Designing a minibinder against ribosomal protein bS6

The target is small ribosomal subunit protein bS6 from Aerophobetes bacterium.

Target sequence: MDTYEVILAFQPELDEEIRKATLEKLESIISDGKGKIEDLNQLGMRKFAYEVKKAKEGFFVLASFQTEPSQISRIREFLNSDEVIVRAMLTKQRIPAKGEKDGQSEQSAVDRTSHQGT

Starting minibinder: GEEYDFEEYFLFDDLPPEIKKKMKEYWKKFVKKLEKKEFSEEKIKKVLRLMLMRLFQNEVDDDFYEEIMDILDN

A model of the two together, with the target as the first chain:
């Protein structure tokens, strides 16, 4: 399991009950994939520098959660399809350290040591 | 080869093309700073979160990037 972060912005005039239901849907998707939400911080109303889908502001939520990498596509589908979410961004929680499976440092080292691995 | 891959980190966003372009520019500069000097994991996470939040709000002027990167150096 890996840890991920999501930033959500909800429609500014959205009923708190609907926002809660939407967050419960996300939690349900994560738990169905055997993950869990580690932290959820309702940051409240914040403004965009310019409009997003005709909204000048949104209710921001920052959450961290664990899930299997295979579940990310389902989370993407939720984030893209839910009409009350005006913007979302999903990332890993941290940048992979040197020597982890996600880096290209091995390729850079090989290229710079010239023809070490013919 | 690049040591930190943008696509390995950013898994989904619906940012407009202009903001995405700035995000990629700031990512490249940020990674270059990480390659030049060691920083604590806590400071890297703090700076990255601040950068992402500003981009999420469509705030993309270069002065904001300089401010955020100064946090790394202090």
């Amino acid at each position: 399991m890996d840890t991920y972060e999501v930033i959500l912005a909800f429609q500014p005039e959205l009923d708190e009950e609907i926002r809660k239901a939407t967050l419960e849907k996300l939690e349900s998707i994560i738990s169905d994939g055997k993950g869990k939400i580690e932290d959820l911080n309702q940051l409240g109303m914040r403004k965009f520098a310019y409009e997003v889908k005709k909204a000048k502001e949104g209710f921001f939520v920052l959450a961290s959660f664990q899930t299997e990498p295979s579940q990310i596509s389902r989370i993407r589908e939720f984030l893209n399809s839910d009409e009350v979410i005006v913007r979302a961004m999903l990332t890993k929680q941290r940048i992979p350290a040197k020597g982890e499976k996600d880096g290209q440092s091995e390729q850079s080292a090989v290229d710079r040591t010239s023809h070490q691995g013919t | 080869g690049e040591e930190y891959d943008f696509e390995e980190y950013f898994l989904f966003d619906d940012l407009p093309p202009e903001i995405k372009k700035k995000m990629k520019e700031y990512w490249k500069k940020f990674v270059k700073k990480l390659e030049k000097k060691e920083f604590s994991e806590e400071k890297i996470k703090k700076v990255l979160r601040l950068m992402l939040m500003r981009l999420f709000q469509n705030e993309v002027d270069d002065d904001f990037y300089e401010e955020i990167m100064d946090i790394l150096d202090n």

All structures and outcomes here come from a prediction model, not from measurement, and real binding may differ.

The first mutant changes binder tyrosine 9 to glutamate and glutamate 41 to glutamine. Loop residue Tyr9 lies against the target's Thr91, Lys92, Arg94 and Ile95, and Glu41, in helix 2, forms a salt bridge with Arg94. The mutant is a poorer predicted binder, so the starting design remains the template. The binder shifts, Glu9 packs only against Lys92, and Gln41 grazes Ile95. Losing the ring and the hydrogen bonds to the Lys92 backbone is a plausible cause.

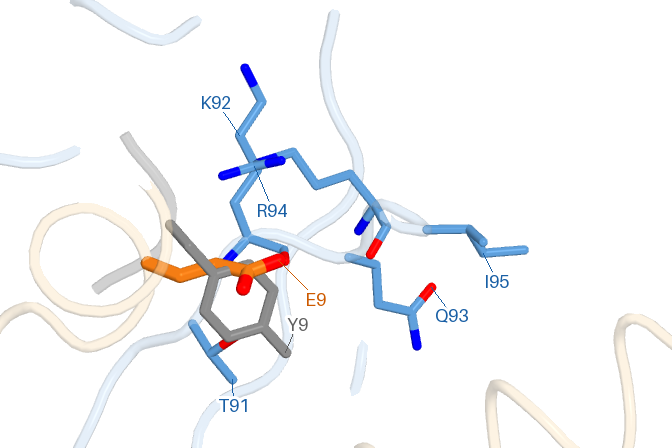
Binder tyrosine 9 to glutamate near target Thr91 to Ile95, with the old side chain gray, the new one orange and target residues blue. Each close-up shows one of several predicted models, with close polar atoms joined by dashes; the text follows the consensus of the predictions, so the two can differ.

Next come phenylalanine 12 to tyrosine, methionine 23 to phenylalanine, phenylalanine 56 to proline and glutamine 57 to aspartate. Phe12, on the binder's strand, contacts target Arg76, Leu79, Asn80, Ala88 and Leu90, while Met23 in helix 1 brushes Met89. At the end of helix 2, Phe56 sits among target residues including Ile7, Phe60 and Met89, and Gln57 hydrogen bonds to the Lys47 and Ala49 backbone. This mutant comes out behind in the prediction. Tyr12 adds a hydrogen bond to Asn80 and Phe23 packs against Met89, but the binder moves and positions 56 and 57 largely disengage. Proline, which disrupts helices, is the likeliest culprit.

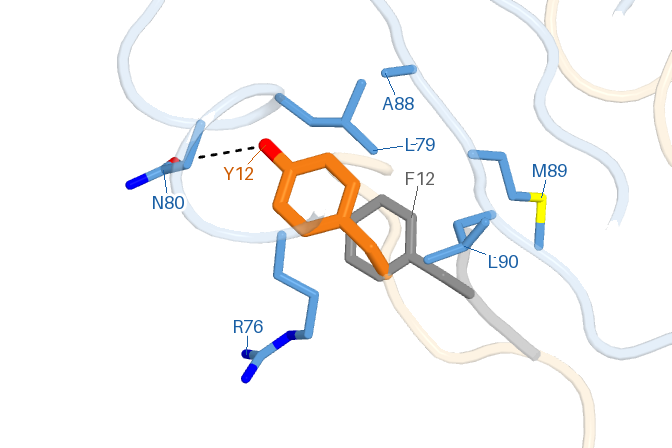
Binder phenylalanine 12 to tyrosine, with target Arg76, Leu79, Asn80 and Leu90.

Methionine 53 to glutamine alters a helix 2 residue resting on the target's Ile7 and Phe60. The result is a poorer predicted binder. Gln53 only skims Ile7, Leu43 and Leu62, suggesting that a polar amide is a weak substitute for methionine on this hydrophobic sheet.

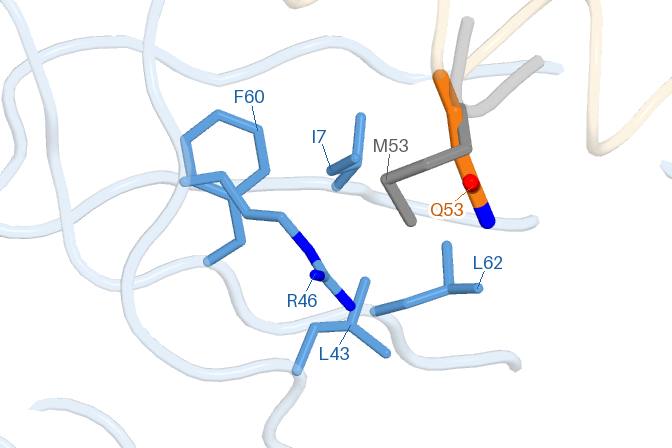
Binder methionine 53 to glutamine, with target Ile7, Leu43, Phe60 and Leu62.

Phenylalanine 12 to alanine is paired with glutamate 41 to glutamine, removing the ring beside target Arg76 and Leu90 and the salt bridge to Arg94. The pair comes out ahead in the prediction and becomes the template. Ala12 contacts Met89, and Gln41 lies against Arg94 and hydrogen bonds to the Ile95 backbone. Binder Asp13 also gains a salt bridge with Arg76. A small residue at 12 may let the strand settle differently, though neither replacement is isolated.

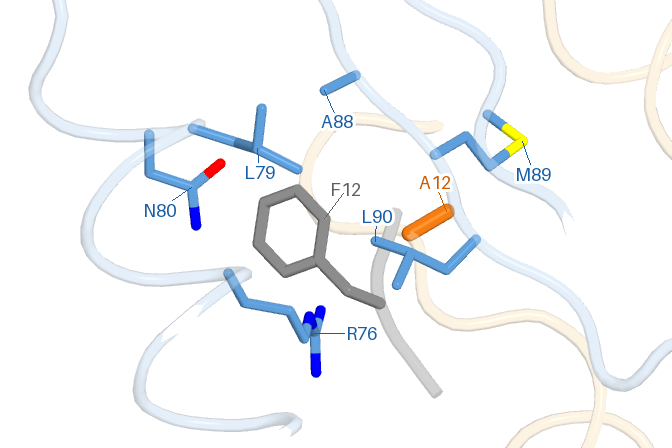
Binder phenylalanine 12 to alanine, with target Arg76, Asn80, Met89 and Leu90.

The following mutant takes tyrosine 4 to leucine and leucine 55 to tryptophan. Loop residue Tyr4 touches target Ile95, and Leu55 in helix 2 touches Met89. Predicted binding is poorer. Leu4 still reaches Ile95, but Trp55 makes only glancing contact with Arg87 and Met89, perhaps because the indole is too large to sit where leucine does.

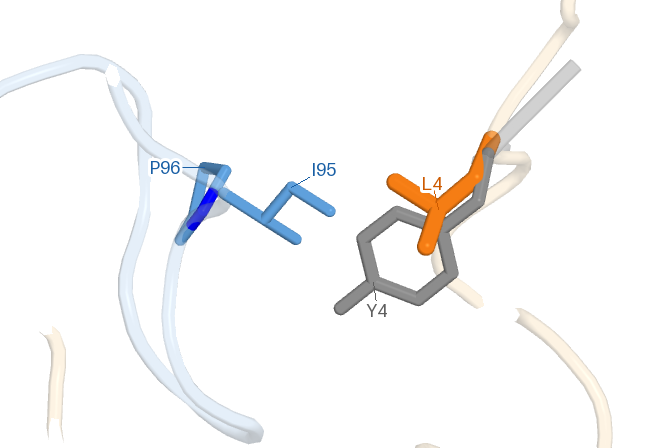
Binder tyrosine 4 to leucine, with target Ile95 and Pro96.

In and around the binder's strand, tyrosine 9 goes to phenylalanine, phenylalanine 10 to tyrosine, alanine 12 to methionine and aspartate 13 to isoleucine. The old residues contact, respectively, target Thr91, Lys92 and Ile95; Thr91; Met89; and Arg76 and Asn80. This is a much poorer predicted binder. The binder shifts, and although Tyr10 stays on Thr91, Phe9 loses its backbone hydrogen bonds and Ile95. Met12 occupies much of the old Phe12 site, and Ile13 turns to Met89. The strand pairing seems disturbed, but no one replacement can be blamed.

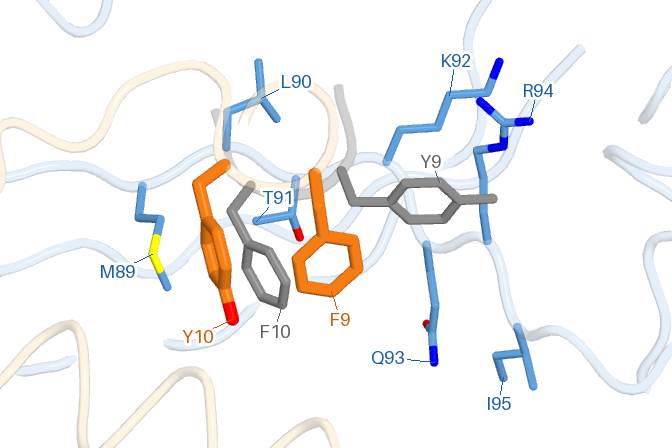
Binder tyrosine 9 to phenylalanine and phenylalanine 10 to tyrosine, with target Met89 to Ile95.

Asparagine 58 to glycine removes a side chain just past helix 2, where the residue hydrogen bonds to target Arg87 and the Tyr50 backbone. The mutant is a better predicted binder and takes over as the template. Gly58 hardly meets Ala49 and Tyr50, so contacts do not explain the gain. Glycine often caps helices and may ease the turn here.

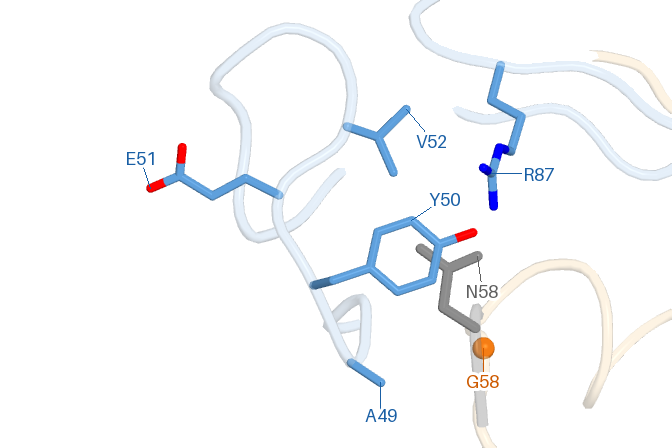
Binder asparagine 58 to glycine, with target Ala49, Tyr50 and Arg87.

Next door is glutamine 57 to tyrosine. Gln57 lies on target Phe60 and hydrogen bonds to the backbone of Lys47 and Ala49. The prediction puts this mutant behind. Tyr57 keeps Phe60 and Ala49 and leans on Arg46, but loses the Lys47 bond. This spot may prefer a flexible polar side chain to a ring.

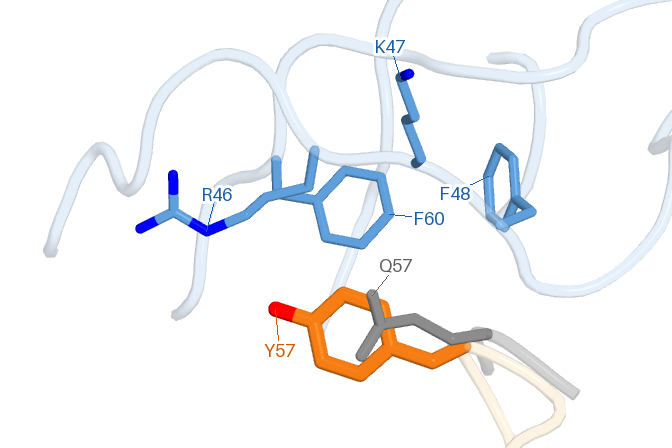
Binder glutamine 57 to tyrosine, with target Arg46, Lys47 and Phe60.

Glutamate 59 to lysine reverses the charge of a loop residue that brushes target Ala49. The mutant is about level in the prediction, and the template stays. Lys59 only skirts Lys47 and Ala49, probably too peripheral for its charge to matter.

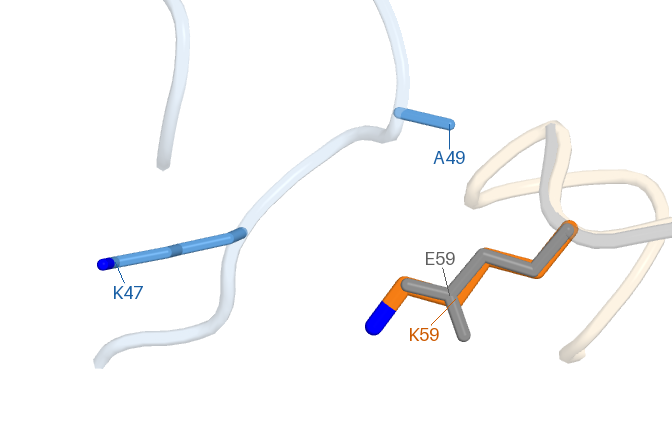
Binder glutamate 59 to lysine, with target Lys47 and Ala49.

Another mutant combines phenylalanine 39 to tyrosine, lysine 45 to glutamate, leucine 48 to phenylalanine and arginine 49 to phenylalanine. Loop residue Phe39 has no consistent target contact. On helix 2, Lys45 touches target Gln93, Leu48 lies along Gln93 to Ile95, and Arg49 pairs with Glu5 and rests on Leu62. The mutant comes out far behind in the prediction. Tyr39 and Glu45 stay off the target, Phe48 contacts Thr91 and Ile95, and Phe49 keeps only Leu62. Losing the salt bridge and removing positive charge near Glu5 probably both hurt.

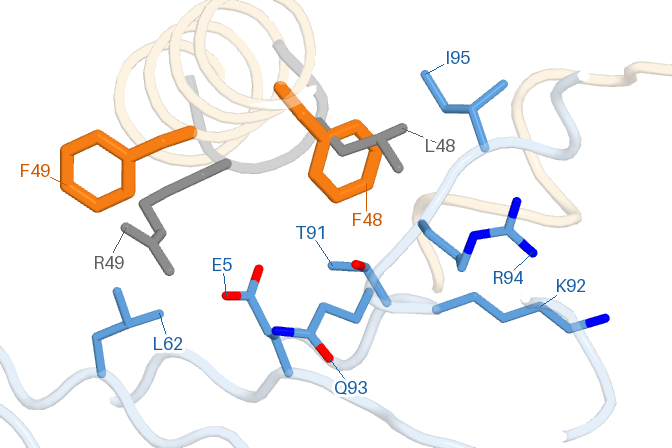
Binder leucine 48 and arginine 49 each to phenylalanine, with target Glu5, Leu62 and Thr91 to Ile95.

Lysine 45 to tyrosine and leucine 48 to threonine revisit the helix face against target Gln93 to Ile95. Predicted binding is much poorer. Tyr45 keeps Gln93 and gains a hydrogen bond to Glu5, but Thr48 retains only Ile95, and binder Gln41 loses its bond to that residue's backbone. Threonine is shorter than leucine and less suited to a helix, which may outweigh the new bond.

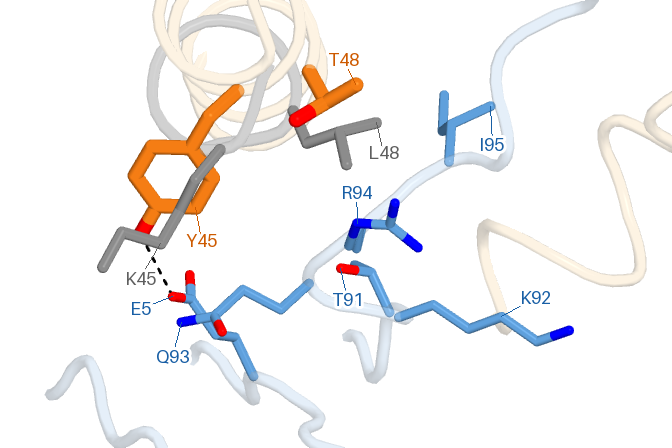
Binder leucine 48 to threonine and lysine 45 to tyrosine, with target Glu5 and Thr91 to Ile95.

Glutamate 3 to glutamine and glutamate 38 to glutamine neutralize loop residues, one touching target Lys98 and the other grazing Lys101. The prediction is essentially unchanged, and neither is kept. Gln3 disengages and Gln38 brushes Lys98, so these outlying charges appear to contribute little.

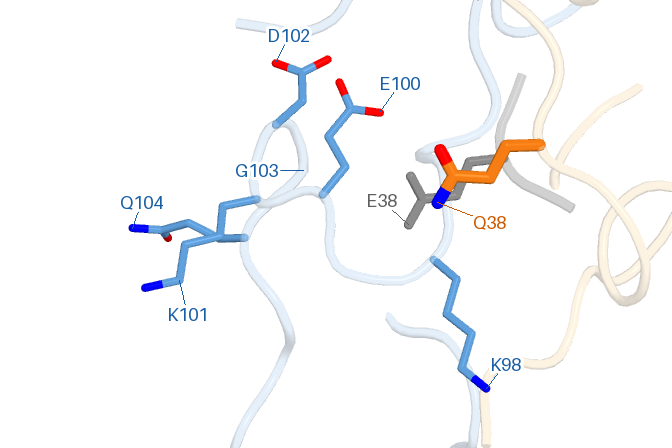
Binder glutamate 38 to glutamine, with target Lys98 and Glu100 to Gln104.

Alanine 12 to leucine comes with glutamate 38 to glycine. Ala12 sits against target Met89, and Glu38 is at the fringe by Lys101. This mutant is a poorer predicted binder. Leu12 still meets Met89 and Gly38 makes no lasting contact, while binder Phe39 replaces Leu34 against Ile95. Either extra bulk at 12 or a loosened loop could be responsible.

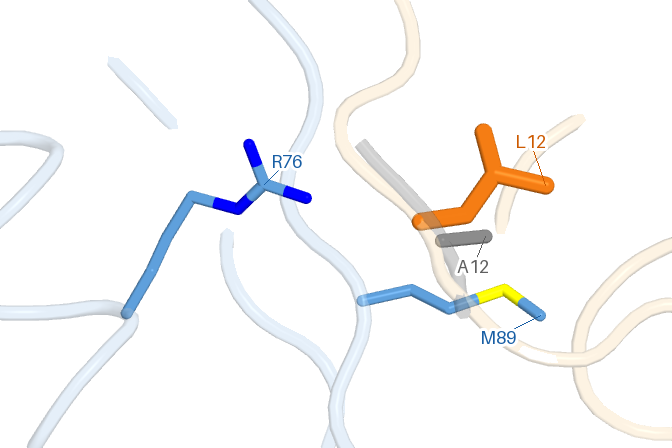
Binder alanine 12 to leucine, with target Arg76 and Met89.

Glutamate 8 to tryptophan changes a loop residue in light contact with target Lys92. It comes out far behind in the prediction. Trp8 touches Lys92 just as lightly, so the contacts leave this large loss unexplained.

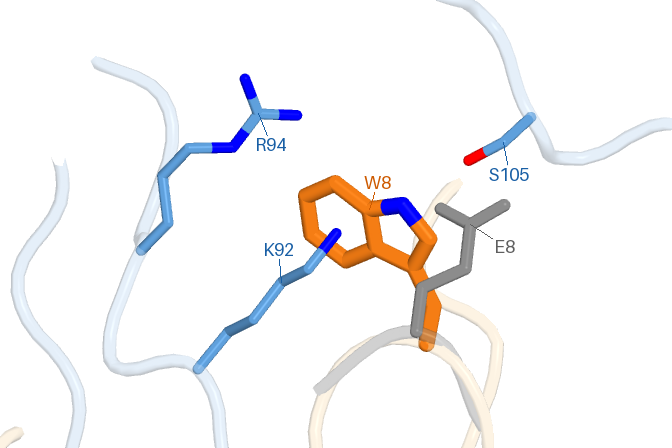
Binder glutamate 8 to tryptophan near target Lys92, Arg94 and Ser105, with the old binder superimposed on the new pose.

The next mutant has leucine 11 to isoleucine, alanine 12 to valine, phenylalanine 56 to valine and glutamine 57 to glutamate. Leu11 pairs with target Leu90 and touches Arg76, Ala12 meets Met89, Phe56 covers the sheet around Ile7 and Phe60, and Gln57 bonds to Lys47 and Ala49. It is a better predicted binder, and all these replacements enter the template. Ile11 and Val12 preserve the old contacts, and their beta-branching suits a strand. Val56 covers less surface but holds Ile7, Phe60, Arg87 and Met89, while Glu57 trades the Lys47 bond for a salt bridge with Arg46. Any of these could contribute.

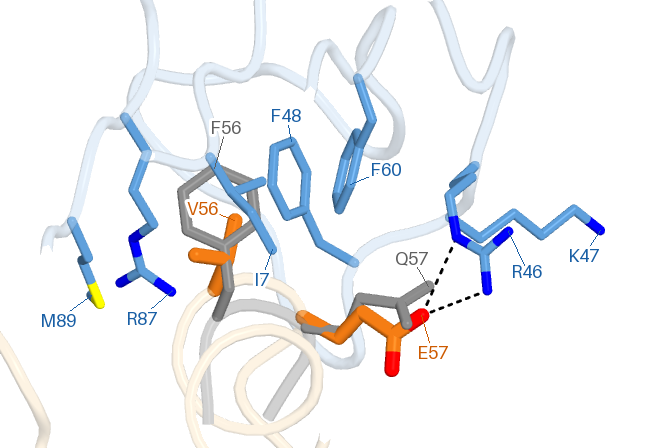
Binder phenylalanine 56 to valine and glutamine 57 to glutamate, with target Ile7, Arg46, Phe60, Arg87 and Met89.

Then phenylalanine 10 goes to valine, aspartate 13 to lysine, leucine 34 to methionine and arginine 49 to lysine. Phe10 packs against target Thr91 and Leu34 in helix 1 against Ile95, while Asp13 and Arg49 form salt bridges with Arg76 and Glu5. The mutant falls far behind in the prediction. It cannot be placed reliably on the target, so its contacts are unknown. A lysine facing Arg76 and the loss of the ring at 10 are both suspects.

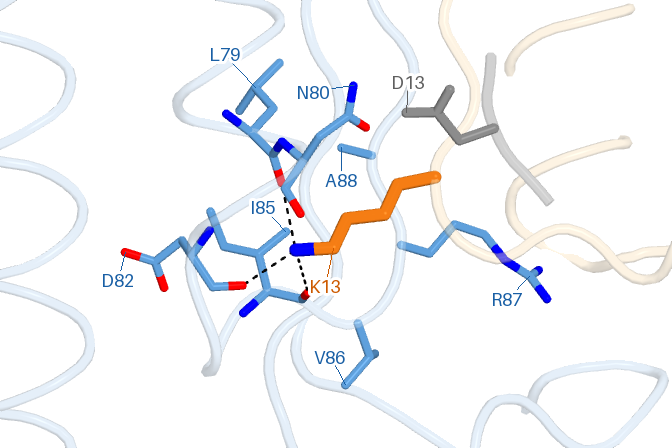
Binder aspartate 13 to lysine, with target Leu79, Asn80, Arg87 and Ala88.

Tyrosine 4 to isoleucine, phenylalanine 10 to threonine, leucine 48 to aspartate and valine 56 to aspartate affect residues packed, respectively, against target Ile95, Thr91, Gln93 to Ile95, and the patch around Ile7. This is a much poorer predicted binder, with no dependable binding mode. Placing carboxylates against largely nonpolar surfaces is probably costly.

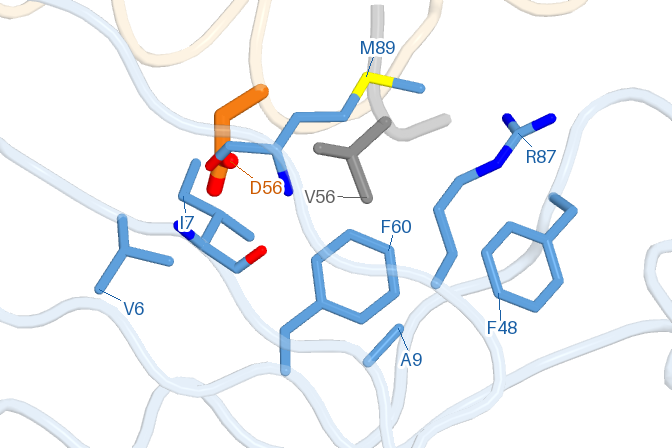
Binder valine 56 to aspartate near target Ile7, Phe60 and Met89, with the mutant superimposed on the earlier design's pose.

Lysine 36 to glutamate and glutamate 38 to asparagine change residues at the end of helix 1 and just beyond, neither in regular contact with the target. The mutant ties with the template in the prediction and is not adopted. Glu36 stays clear and Asn38 grazes target Ala97, consistent with a tolerant edge.

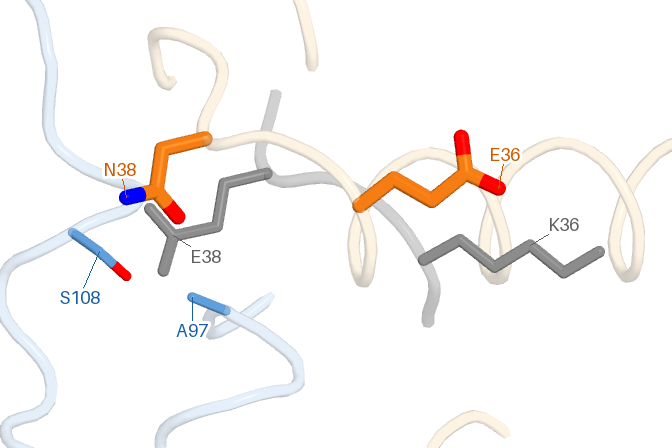
Binder glutamate 38 to asparagine and lysine 36 to glutamate, with target Ala97 and Ser108.

Aspartate 13 to tyrosine replaces the loop residue that pairs with target Arg76 and hydrogen bonds to Asn80. Predicted binding is about the same, so the template keeps aspartate. Tyr13 loses the salt bridge but packs against and hydrogen bonds to both Asn80 and Ala88, apparently an even exchange.

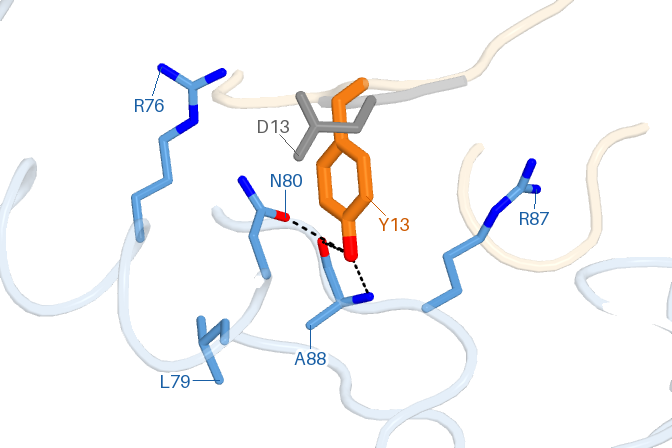
Binder aspartate 13 to tyrosine, with target Arg76, Asn80 and Ala88.

The best design therefore carries Ile11, Val12, Gln41, Val56, Glu57 and Gly58. It is a far better predicted binder than the start, with a confidently modelled interface.

Best design: GEEYDFEEYFIVDDLPPEIKKKMKEYWKKFVKKLEKKEFSQEKIKKVLRLMLMRLVEGEVDDDFYEEIMDILDN

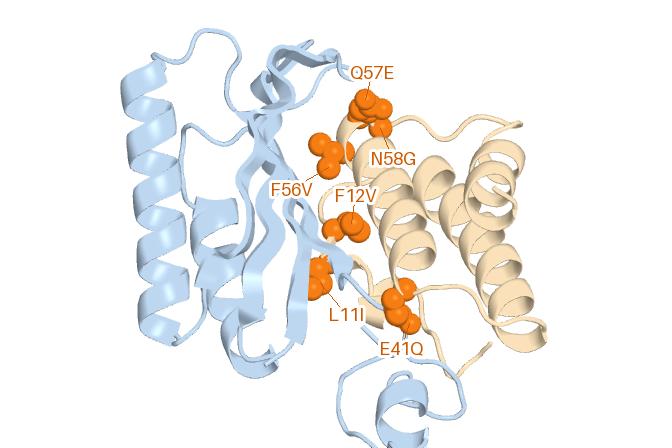
The whole final complex, with the target pale blue, the binder pale orange and side chains that differ from the start as orange spheres.

The predictions favor a binder that pairs a strand with target Leu90 to Lys92 and lays a helix across the sheet. On and beside the strand, they favor Tyr9, an aromatic at 10, isoleucine at 11 and a compact alanine or valine at 12. Position 13 accepts aspartate or tyrosine, both able to hydrogen bond to target Asn80. Binder Tyr4, Trp27, Phe30, Leu34, Ile44 and Leu48 enclose target Ile95, with Gln41 bonding to its backbone.

Along helix 2, the predictions favor nonpolar Leu52, Met53 and Val56 over the target's Ile7, Phe60 and Met89. Charged residues flank that patch, Arg49 facing target Glu5 and Glu57 facing target Arg46, and glycine follows at 58. Charge at binder positions 3, 36, 38 and 59 seems to matter little. The clearest things to avoid, each tested alone, are tryptophan at 8, glutamine at 53 and tyrosine at 57. With less certainty, since they come in combinations, the predictions also disfavor lysine at 13, replacing Tyr9 or Leu48, tryptophan at 55, and proline or aspartate at 56.